# Antibody Fv design against UPF0250 protein DKW60_18310

The target is the UPF0250 protein DKW60_18310 from Pseudomonadota.

Target sequence: MSEEQESLIDFPCDFMIKAMGKTDSDFHQNVVEIGHRHDPKFDVTRIVARESKNGTYTSLSVTVYAESKPHLDKIYQDLFDNEHVLWAL

Starting Fv, with heavy and light chains each numbered sequentially: VH: EVQLVESGPALVKPTQTLTLTCSFSGFSLSTSDYVVSWIRQPPGKALEWLALIYSSGSPSYITYSSSLKTRLTISKDTSKSQVVLTMTNMDPVDTATYYCARIDESDDIITFEFELWGRGTLVTVSS VL: QPVLTQPPSASGTPGQRVTISCSGSSSVASLKNVSWYQQVPGTAPKLLIYGSSKRPSGVPDRFSGSKSATSASLAISGLQSEDEADYYCAARDSNNPLGTVFGGGTKLTVL

This is the structural model for those sequences.
Amino acid sequence: MSEEQESLIDFPCDFMIKAMGKTDSDFHQNVVEIGHRHDPKFDVTRIVARESKNGTYTSLSVTVYAESKPHLDKIYQDLFDNEHVLWAL
Amino acid sequence: EVQLVESGPALVKPTQTLTLTCSFSGFSLSTSDYVVSWIRQPPGKALEWLALIYSSGSPSYITYSSSLKTRLTISKDTSKSQVVLTMTNMDPVDTATYYCARIDESDDIITFEFELWGRGTLVTVSS
Amino acid sequence: QPVLTQPPSASGTPGQRVTISCSGSSSVASLKNVSWYQQVPGTAPKLLIYGSSKRPSGVPDRFSGSKSATSASLAISGLQSEDEADYYCAARDSNNPLGTVFGGGTKLTVL
């Protein structure tokens, strides 16, 4: 299969990724670092945080400027490889 | 109540293309984020994940099983609240019950697993 | 290729405790989030455990999950005849973001 397989995304685009981690951890900072790694103009205005009902977990809605499917795949891979990111979607 | 229903042909001849539709009731893809996957199960055998589409409003992230990716296409029609799977070059070994399943993205963010499943549709591939 | 390995069968008598193992290959070395599904013959799978140890609403507390770095376990205490089913573990594919790997399944028989 080629890398040009059909995609429903018109790149480049802003894409929202959801990630989850423990509130009392380096989760938020690690996601910020991943955002900066992949988008030089990334800043904290691209992140919206929400806590779970009891505050144990934090969900981050992270908007990244994705240039291609492989670029977005690398962002997801970095999130999944991070020990403080429990889940990403 | 949100429900998923698979539809498509019960019988397909070898080499034909299978098209399956997952229809949502009680919820709309155009107004909510969704993660939908297709999973199949040959009779008497294990579950096998096929494909996923994550839609957040307009753009969608798609990924496929690595062993089947050259044969699979997943798409959505948000106006009809449908997700569609196409699988080319069907073979008798592809006989299976095909399920669509949704990851529940409720306000509680700690449940990112297939919580909602359709009843499945049996597809038999035979001459 | 990521693989999740389960014993093909397990058995117990009513009231007993049964465990079902799930072990990952090297490409699933970090079992961050393991889920378990119950499938009664003739029905669709049902989510039983998520996040390795958490239960969705409506799942009895006699079902429990645990994990280590490379393995996970489903325990069923107070075994009942209706627990006779196929059980599947699942985890994310470390090489395919958002992809899912299912174990081969375990047929549980209640004697």

All structures and binding effects here are computer predictions, not measurements.

## Step 1: heavy F112→Y

The heavy F112→Y variant is predicted to bind more strongly than the parent, the best design so far, and replaces it. In CDR-H3, F112 lies against target strand residues W87 and L89. Tyrosine keeps these contacts, reaches target K18 and hydrogen-bonds to it, while heavy E105 gains a salt bridge to target R50. The hydroxyl probably helps by adding a polar partner without sacrificing the ring.

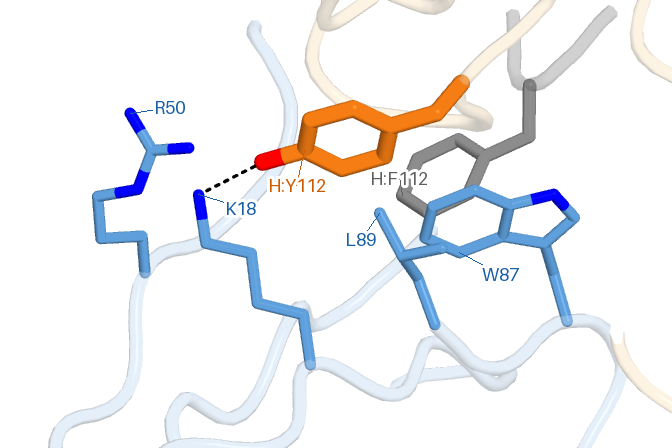
Heavy F112→Y with target K18, R50, W87 and L89, showing the old side chain in gray, the new one in orange and target residues in blue. Here and below, any dashes link polar atoms that lie close in one sampled model; only those that persist from model to model count as bonds in the text.

## Step 2: light N95→S

Against the parent, light N95→S is predicted to leave binding about the same, and it is not kept. Both small polar side chains only graze target Q77 from CDR-L3. Light R92 loses contact with target W87 at no evident cost.

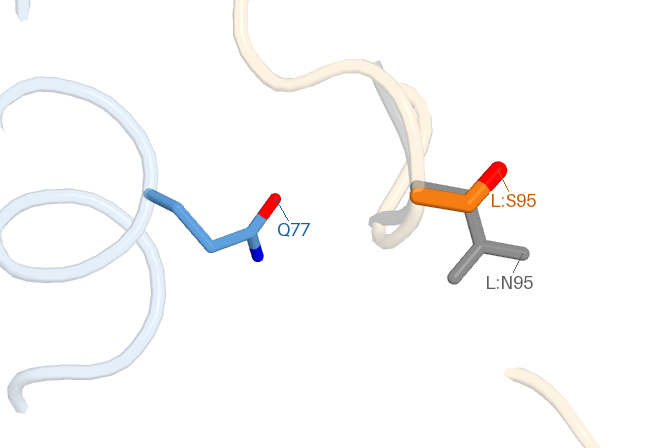
Light N95→S with target Q77.

## Step 3: light L98→Y

What light L98→Y does, basically, is cut predicted binding sharply, so leucine stays. This CDR-L3 residue meets target Y76, on a helix, and L89, on a strand. Tyrosine touches the same residues, so the contacts do not explain the drop. Its larger, rigid ring may fit the space poorly.

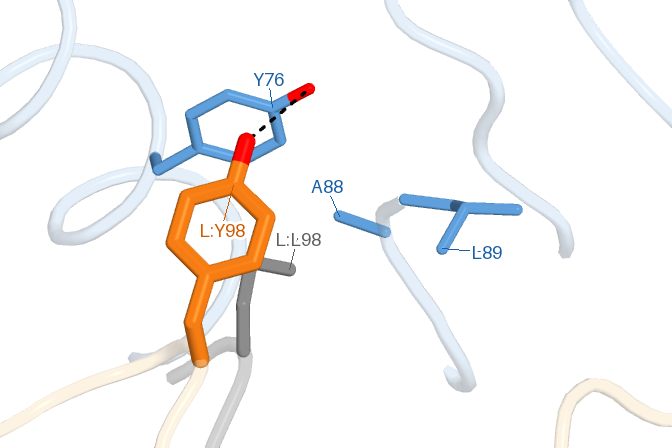
Light L98→Y with target Y76, A88 and L89.

## Step 4: heavy T111→V

The predicted effect of heavy T111→V on binding is neutral, and the parent stands. The CDR-H3 threonine brushes target M20 and W87, whereas the similarly shaped valine makes no lasting contact. Trading a hydroxyl for a methyl seems to matter little at so marginal a site.

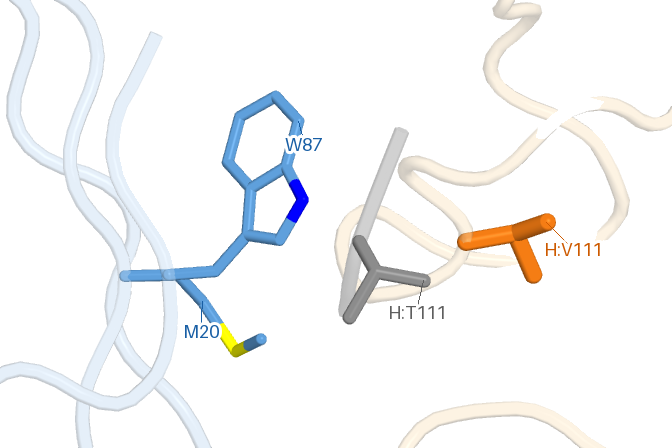
Heavy T111→V with target M20 and W87.

## Step 5: heavy V35→M and heavy Y112→T

Relative to the parent, heavy V35→M with Y112→T is predicted to bind far worse, and both are discarded. In CDR-H1, methionine touches target L89 as valine does. T112 retains target W87 but loses L89 and K18, hydrogen bond included. Heavy Y54 and light R92 lose their bonds to the backbone of target M16 and A88, respectively, and R92 also leaves W87. Removing the ring is a plausible cause, but the longer methionine may contribute.

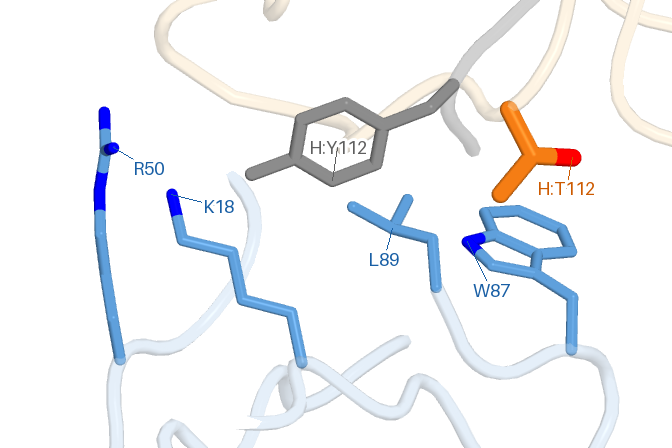
Heavy Y112→T with target K18, R50, W87 and L89.

## Step 6: heavy S60→A

The heavy S60→A variant and the parent are predicted to bind about equally, so serine remains. In CDR-H2, S60 makes a backbone-to-backbone hydrogen bond with target loop residue L8, while alanine just skims target I9. Heavy E105 gains contact with target K18, and light R92 loses target W87. These shifts appear either to be minor or to cancel.

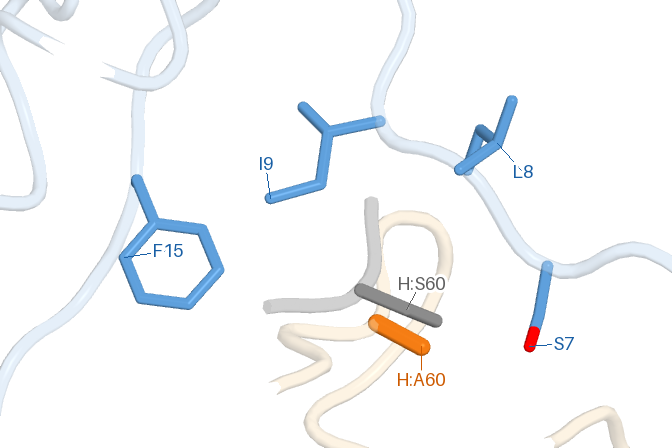
Heavy S60→A with target S7, L8, I9 and F15.

## Step 7: heavy D108→L

The heavy D108→L variant is a far weaker predicted binder than the parent and is dropped. The CDR-H3 aspartate has only glancing contact with target loop residues S52 and K53, yet with leucine the complex cannot be placed reliably. Such light contacts do not account for this. Aspartate may support the shape of CDR-H3 or suit the nearby lysine's charge.

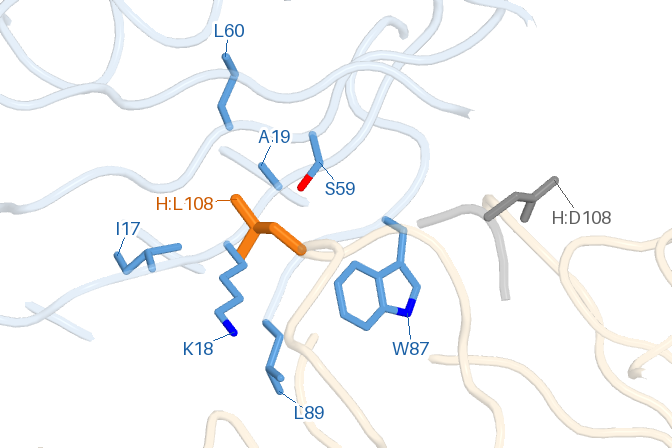
Heavy D108→L, with the variant laid onto the earlier design's pose, near target I17, K18, A19, S59, L60, W87 and L89.

## Step 8: heavy S56→P and light N33→Q

Against the parent, heavy S56→P with light N33→Q is predicted to make a better binder, and both are carried forward. In CDR-H2, serine hardly reaches target M16, while proline rests against both F15 and M16. In CDR-L1, the longer glutamine turns faint contact with target L86 and W87 into firmer packing against W87. Heavy Y112 loses contact with target L89. Closer packing at either site could explain the gain, and proline may also stiffen its loop.

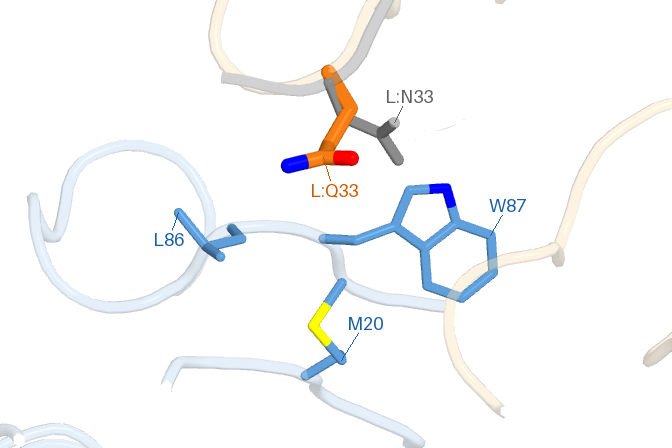
Light N33→Q with target M20, L86 and W87.

## Step 9: heavy I110→L

What heavy I110→L does, in the model, is leave binding much as it was, so isoleucine stays. Both isomers sit against target strand residues M20 and Y57 from CDR-H3. The patch seems to accept either branching pattern in an aliphatic side chain of this size.

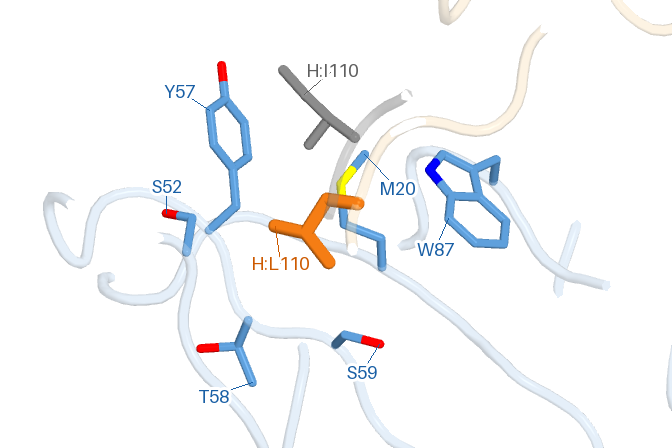
Heavy I110→L with target M20, S52, Y57, T58, S59 and W87.

## Step 10: heavy D33→E and heavy P59→L

The predicted effect of heavy D33→E with P59→L is positive, and this variant becomes the parent. In CDR-H1, glutamate preserves the salt bridge to target K18. In CDR-H2, leucine covers target I9, C13 and F15, as proline does. With the partners unchanged, the contacts leave the gain unexplained. Glutamate may reach the lysine more comfortably, or leucine may fill the hydrophobic patch better.

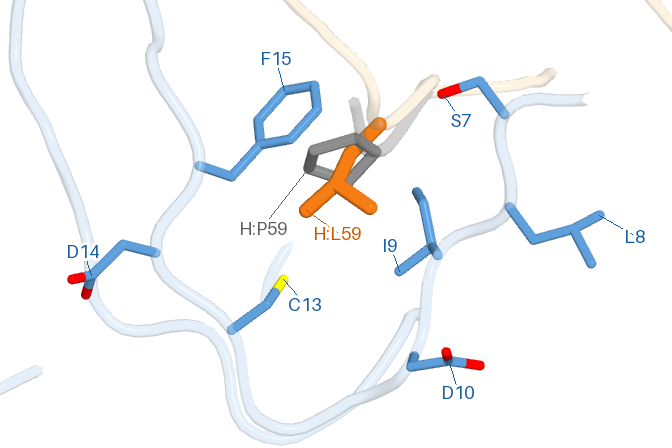
Heavy P59→L with target S7, L8, I9, D10, C13, D14 and F15.

## Step 11: heavy Y61→F and heavy I110→Y

Relative to the parent, heavy Y61→F with I110→Y is expected to bind far worse, and neither is kept. In CDR-H2, Y61 nestles against target F15 and helix residues K69, L72, D73 and Y76, hydrogen-bonding to D73. Heavy I110 contacts target M20 and Y57. The variant has no dependable pose, so its contacts cannot be read. Phenylalanine lacks the hydroxyl for the D73 bond, and tyrosine may crowd position 110, but the effects cannot be separated.

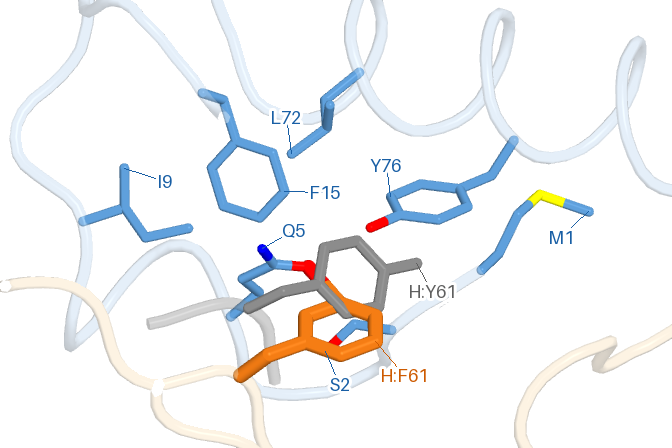
Heavy Y61→F with target M1, S2, Q5, I9, F15, L72 and Y76.

## Step 12: heavy P56→T and heavy D108→S

Between the heavy P56→T, D108→S variant and the parent, the variant is the weaker predicted binder and is set aside. T56 keeps target F15 but loses M16, and heavy Y54 loses its bond to the M16 backbone. In this parent, heavy D108 lies against target S52 and K53 and hydrogen-bonds to the K53 backbone, while serine makes no consistent contact. Either loosened site could be responsible.

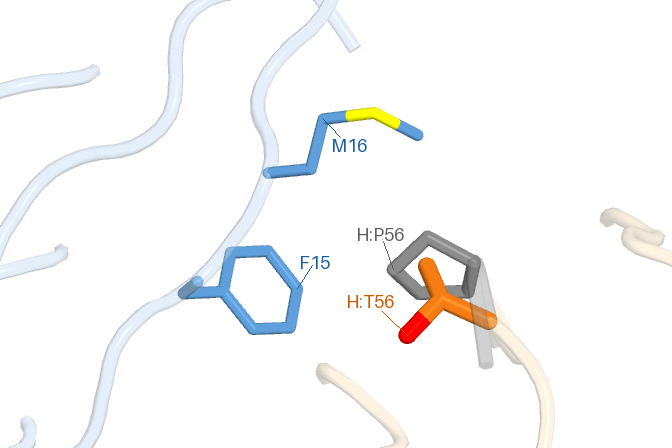
Heavy P56→T with target F15 and M16.

## Step 13: heavy I109→E

The heavy I109→E variant is predicted to be little different from the parent in binding, and is not adopted. In CDR-H3, isoleucine spans target R50, E51, S52, Y57, T58 and S59. Glutamate instead touches target K53 and forms a backbone hydrogen bond with R50. Heavy D108 loses its S52 contact and K53 backbone bond. The new polar interactions may offset the lost packing on this charged surface.

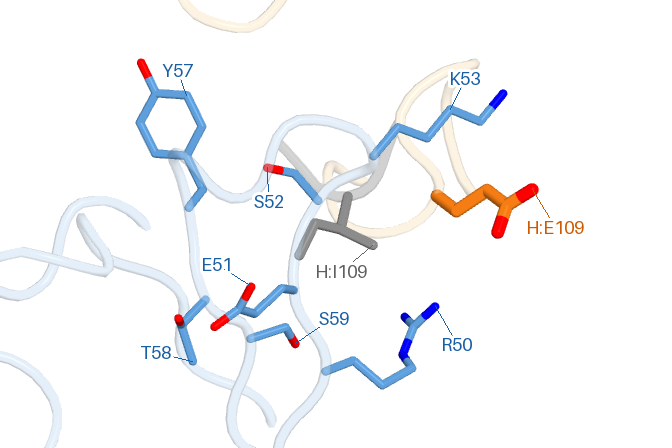
Heavy I109→E with target R50, E51, S52, K53, Y57, T58 and S59.

## Step 14: heavy Y61→E and light D93→E

Against the parent, heavy Y61→E with light D93→E is predicted to leave a far poorer binder, so the parent stands. E61 still touches target F15, L72 and Y76 and forms a salt bridge with K69, but it puts a negative charge beside D73, tyrosine's hydrogen-bond partner. In CDR-L3, either acid at light 93 only brushes target F80. Repulsion and the missing ring make heavy 61 the likelier cause, though it is not isolated.

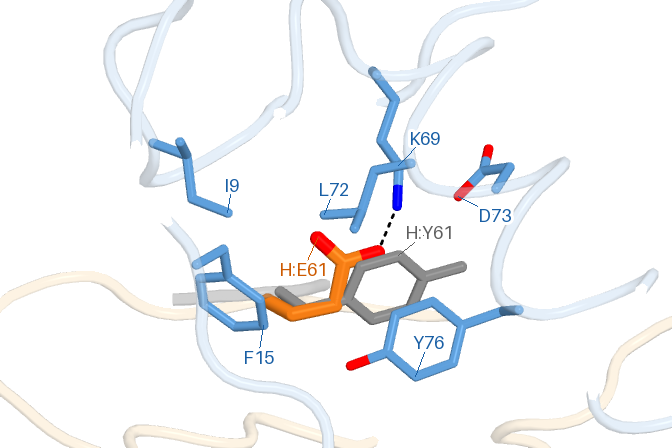
Heavy Y61→E with target I9, F15, K69, L72, D73 and Y76.

## Step 15: heavy D107→E

What heavy D107→E does, basically, is leave predicted binding where it is, and it is not kept. The CDR-H3 aspartate grazes target K53, and glutamate has no persistent partner. The charge is conserved, and the lost contact is probably too faint to matter.

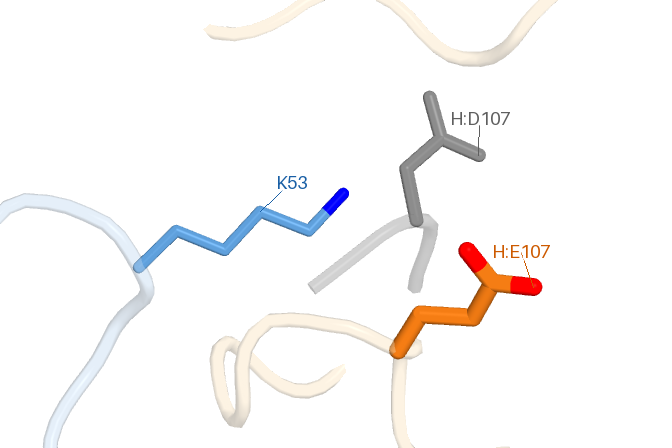
Heavy D107→E near target K53, with the old binder laid onto the new pose.

## Step 16: heavy L59→M and light D93→E

The computed effect of heavy L59→M with light D93→E is neutral, and neither is carried forward. Methionine retains target I9 and C13 but loses F15. Possibly in compensation, heavy S60 gains packing and a backbone bond with target L8, and heavy I62 reaches target E6. Light 93 again only skims target F80. Its apparent tolerance of glutamate points further toward heavy Y61→E as the problem in step 14.

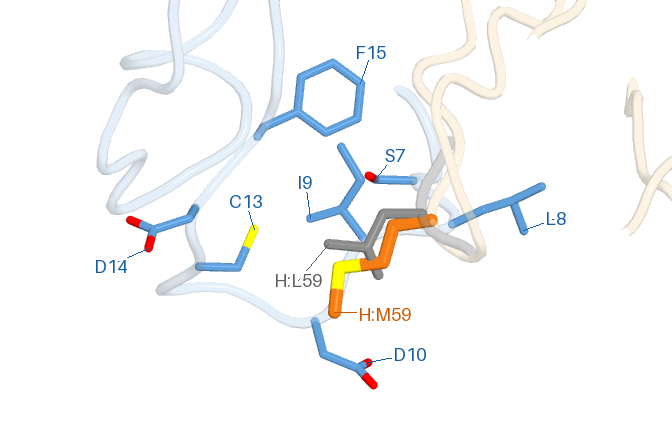
Heavy L59→M with target S7, L8, I9, D10, C13, D14 and F15.

## Step 17: heavy Y61→R

Relative to the parent, heavy Y61→R is predicted to bind far worse, so tyrosine stays. Arginine forms a salt bridge with target D73 and keeps F15 and Y76, but gives up K69 and L72. Heavy I62 loses its backbone bond to target K69, and heavy D108 loses its S52 contact and K53 backbone bond. Charge pairing apparently cannot replace a ring that fills this site and also donates a hydrogen bond.

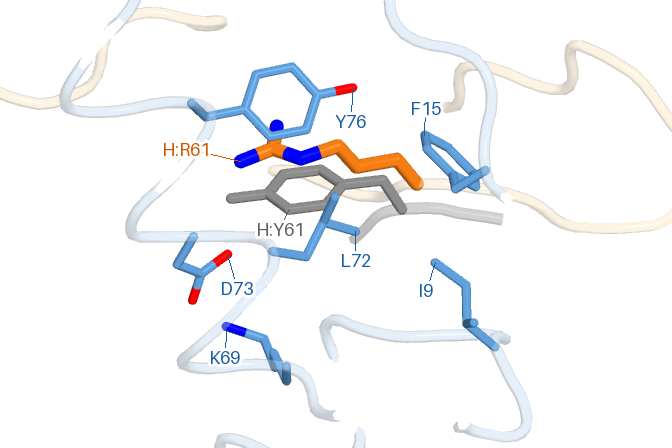
Heavy Y61→R with target I9, F15, K69, L72, D73 and Y76.

## Step 18: heavy I110→L and light R92→P

The variant with heavy I110→L and light R92→P is predicted to bind far more weakly than the parent, and is discarded. In CDR-L3, R92 lies against target F80 and hydrogen-bonds to the A88 backbone, whereas proline loses the bond and scarcely reaches F80. Heavy L110 shifts from target M20 and Y57 to S59, heavy D108 loses target S52, and heavy I109 loses target E51 and T58. Since I110→L alone is neutral on an earlier parent, proline is the likelier cause, perhaps also by distorting its loop.

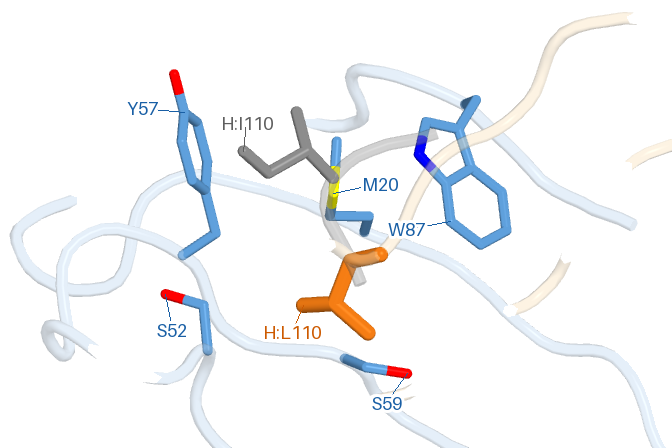
Heavy I110→L with target M20, S52, Y57, S59 and W87.

## Best design and what the target wants

The best design comes from step 10 and is predicted to bind far better than the start, with a confidently modelled interface. It carries heavy D33→E, S56→P, P59→L and F112→Y, plus light N33→Q.

Final sequence: VH: EVQLVESGPALVKPTQTLTLTCSFSGFSLSTSEYVVSWIRQPPGKALEWLALIYSPGSLSYITYSSSLKTRLTISKDTSKSQVVLTMTNMDPVDTATYYCARIDESDDIITYEFELWGRGTLVTVSS VL: QPVLTQPPSASGTPGQRVTISCSGSSSVASLKQVSWYQQVPGTAPKLLIYGSSKRPSGVPDRFSGSKSATSASLAISGLQSEDEADYYCAARDSNNPLGTVFGGGTKLTVL

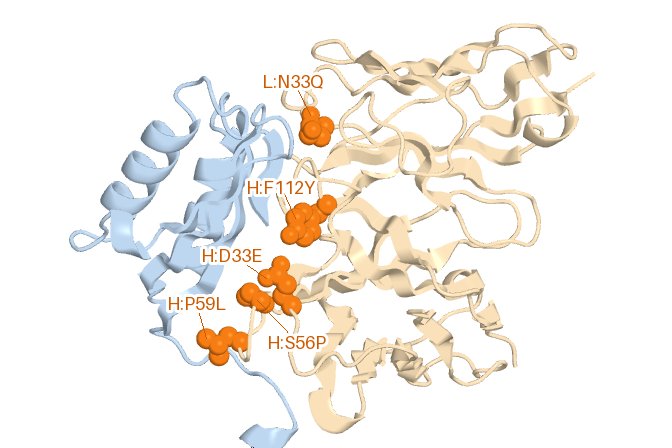
The whole final complex, with the target in pale blue, the binder in pale orange and side chains that differ from the start as orange spheres.

The predictions favor tyrosine at heavy 61, packed between target F15 and the K69–Y76 helix and bonded to D73. They also favor nonpolar cover for target I9, C13, F15 and M16 from heavy P56 and L59, and an acid at heavy 33 for target K18, although these mutations come in pairs and cannot be credited singly. Tyrosine is preferred at heavy 112, even though neither it nor light Q33 is among the main contacts of the final model.

Medium aliphatic side chains suit light 98, against target Y76 and L89, and heavy 110, against target M20 and Y57. Heavy Y54 and light R92 hydrogen-bond to the target backbone, and R92 and heavy D108 appear worth keeping. Heavy 60, 107, 109 and 111 and light 95 tolerate the substitutions tried, without predicted gain.

The predictions disfavor a charged residue at heavy 61, tyrosine at light 98 and leucine at heavy 108. On the less direct evidence of paired mutations, they also argue against threonine at heavy 112 and proline at light 92.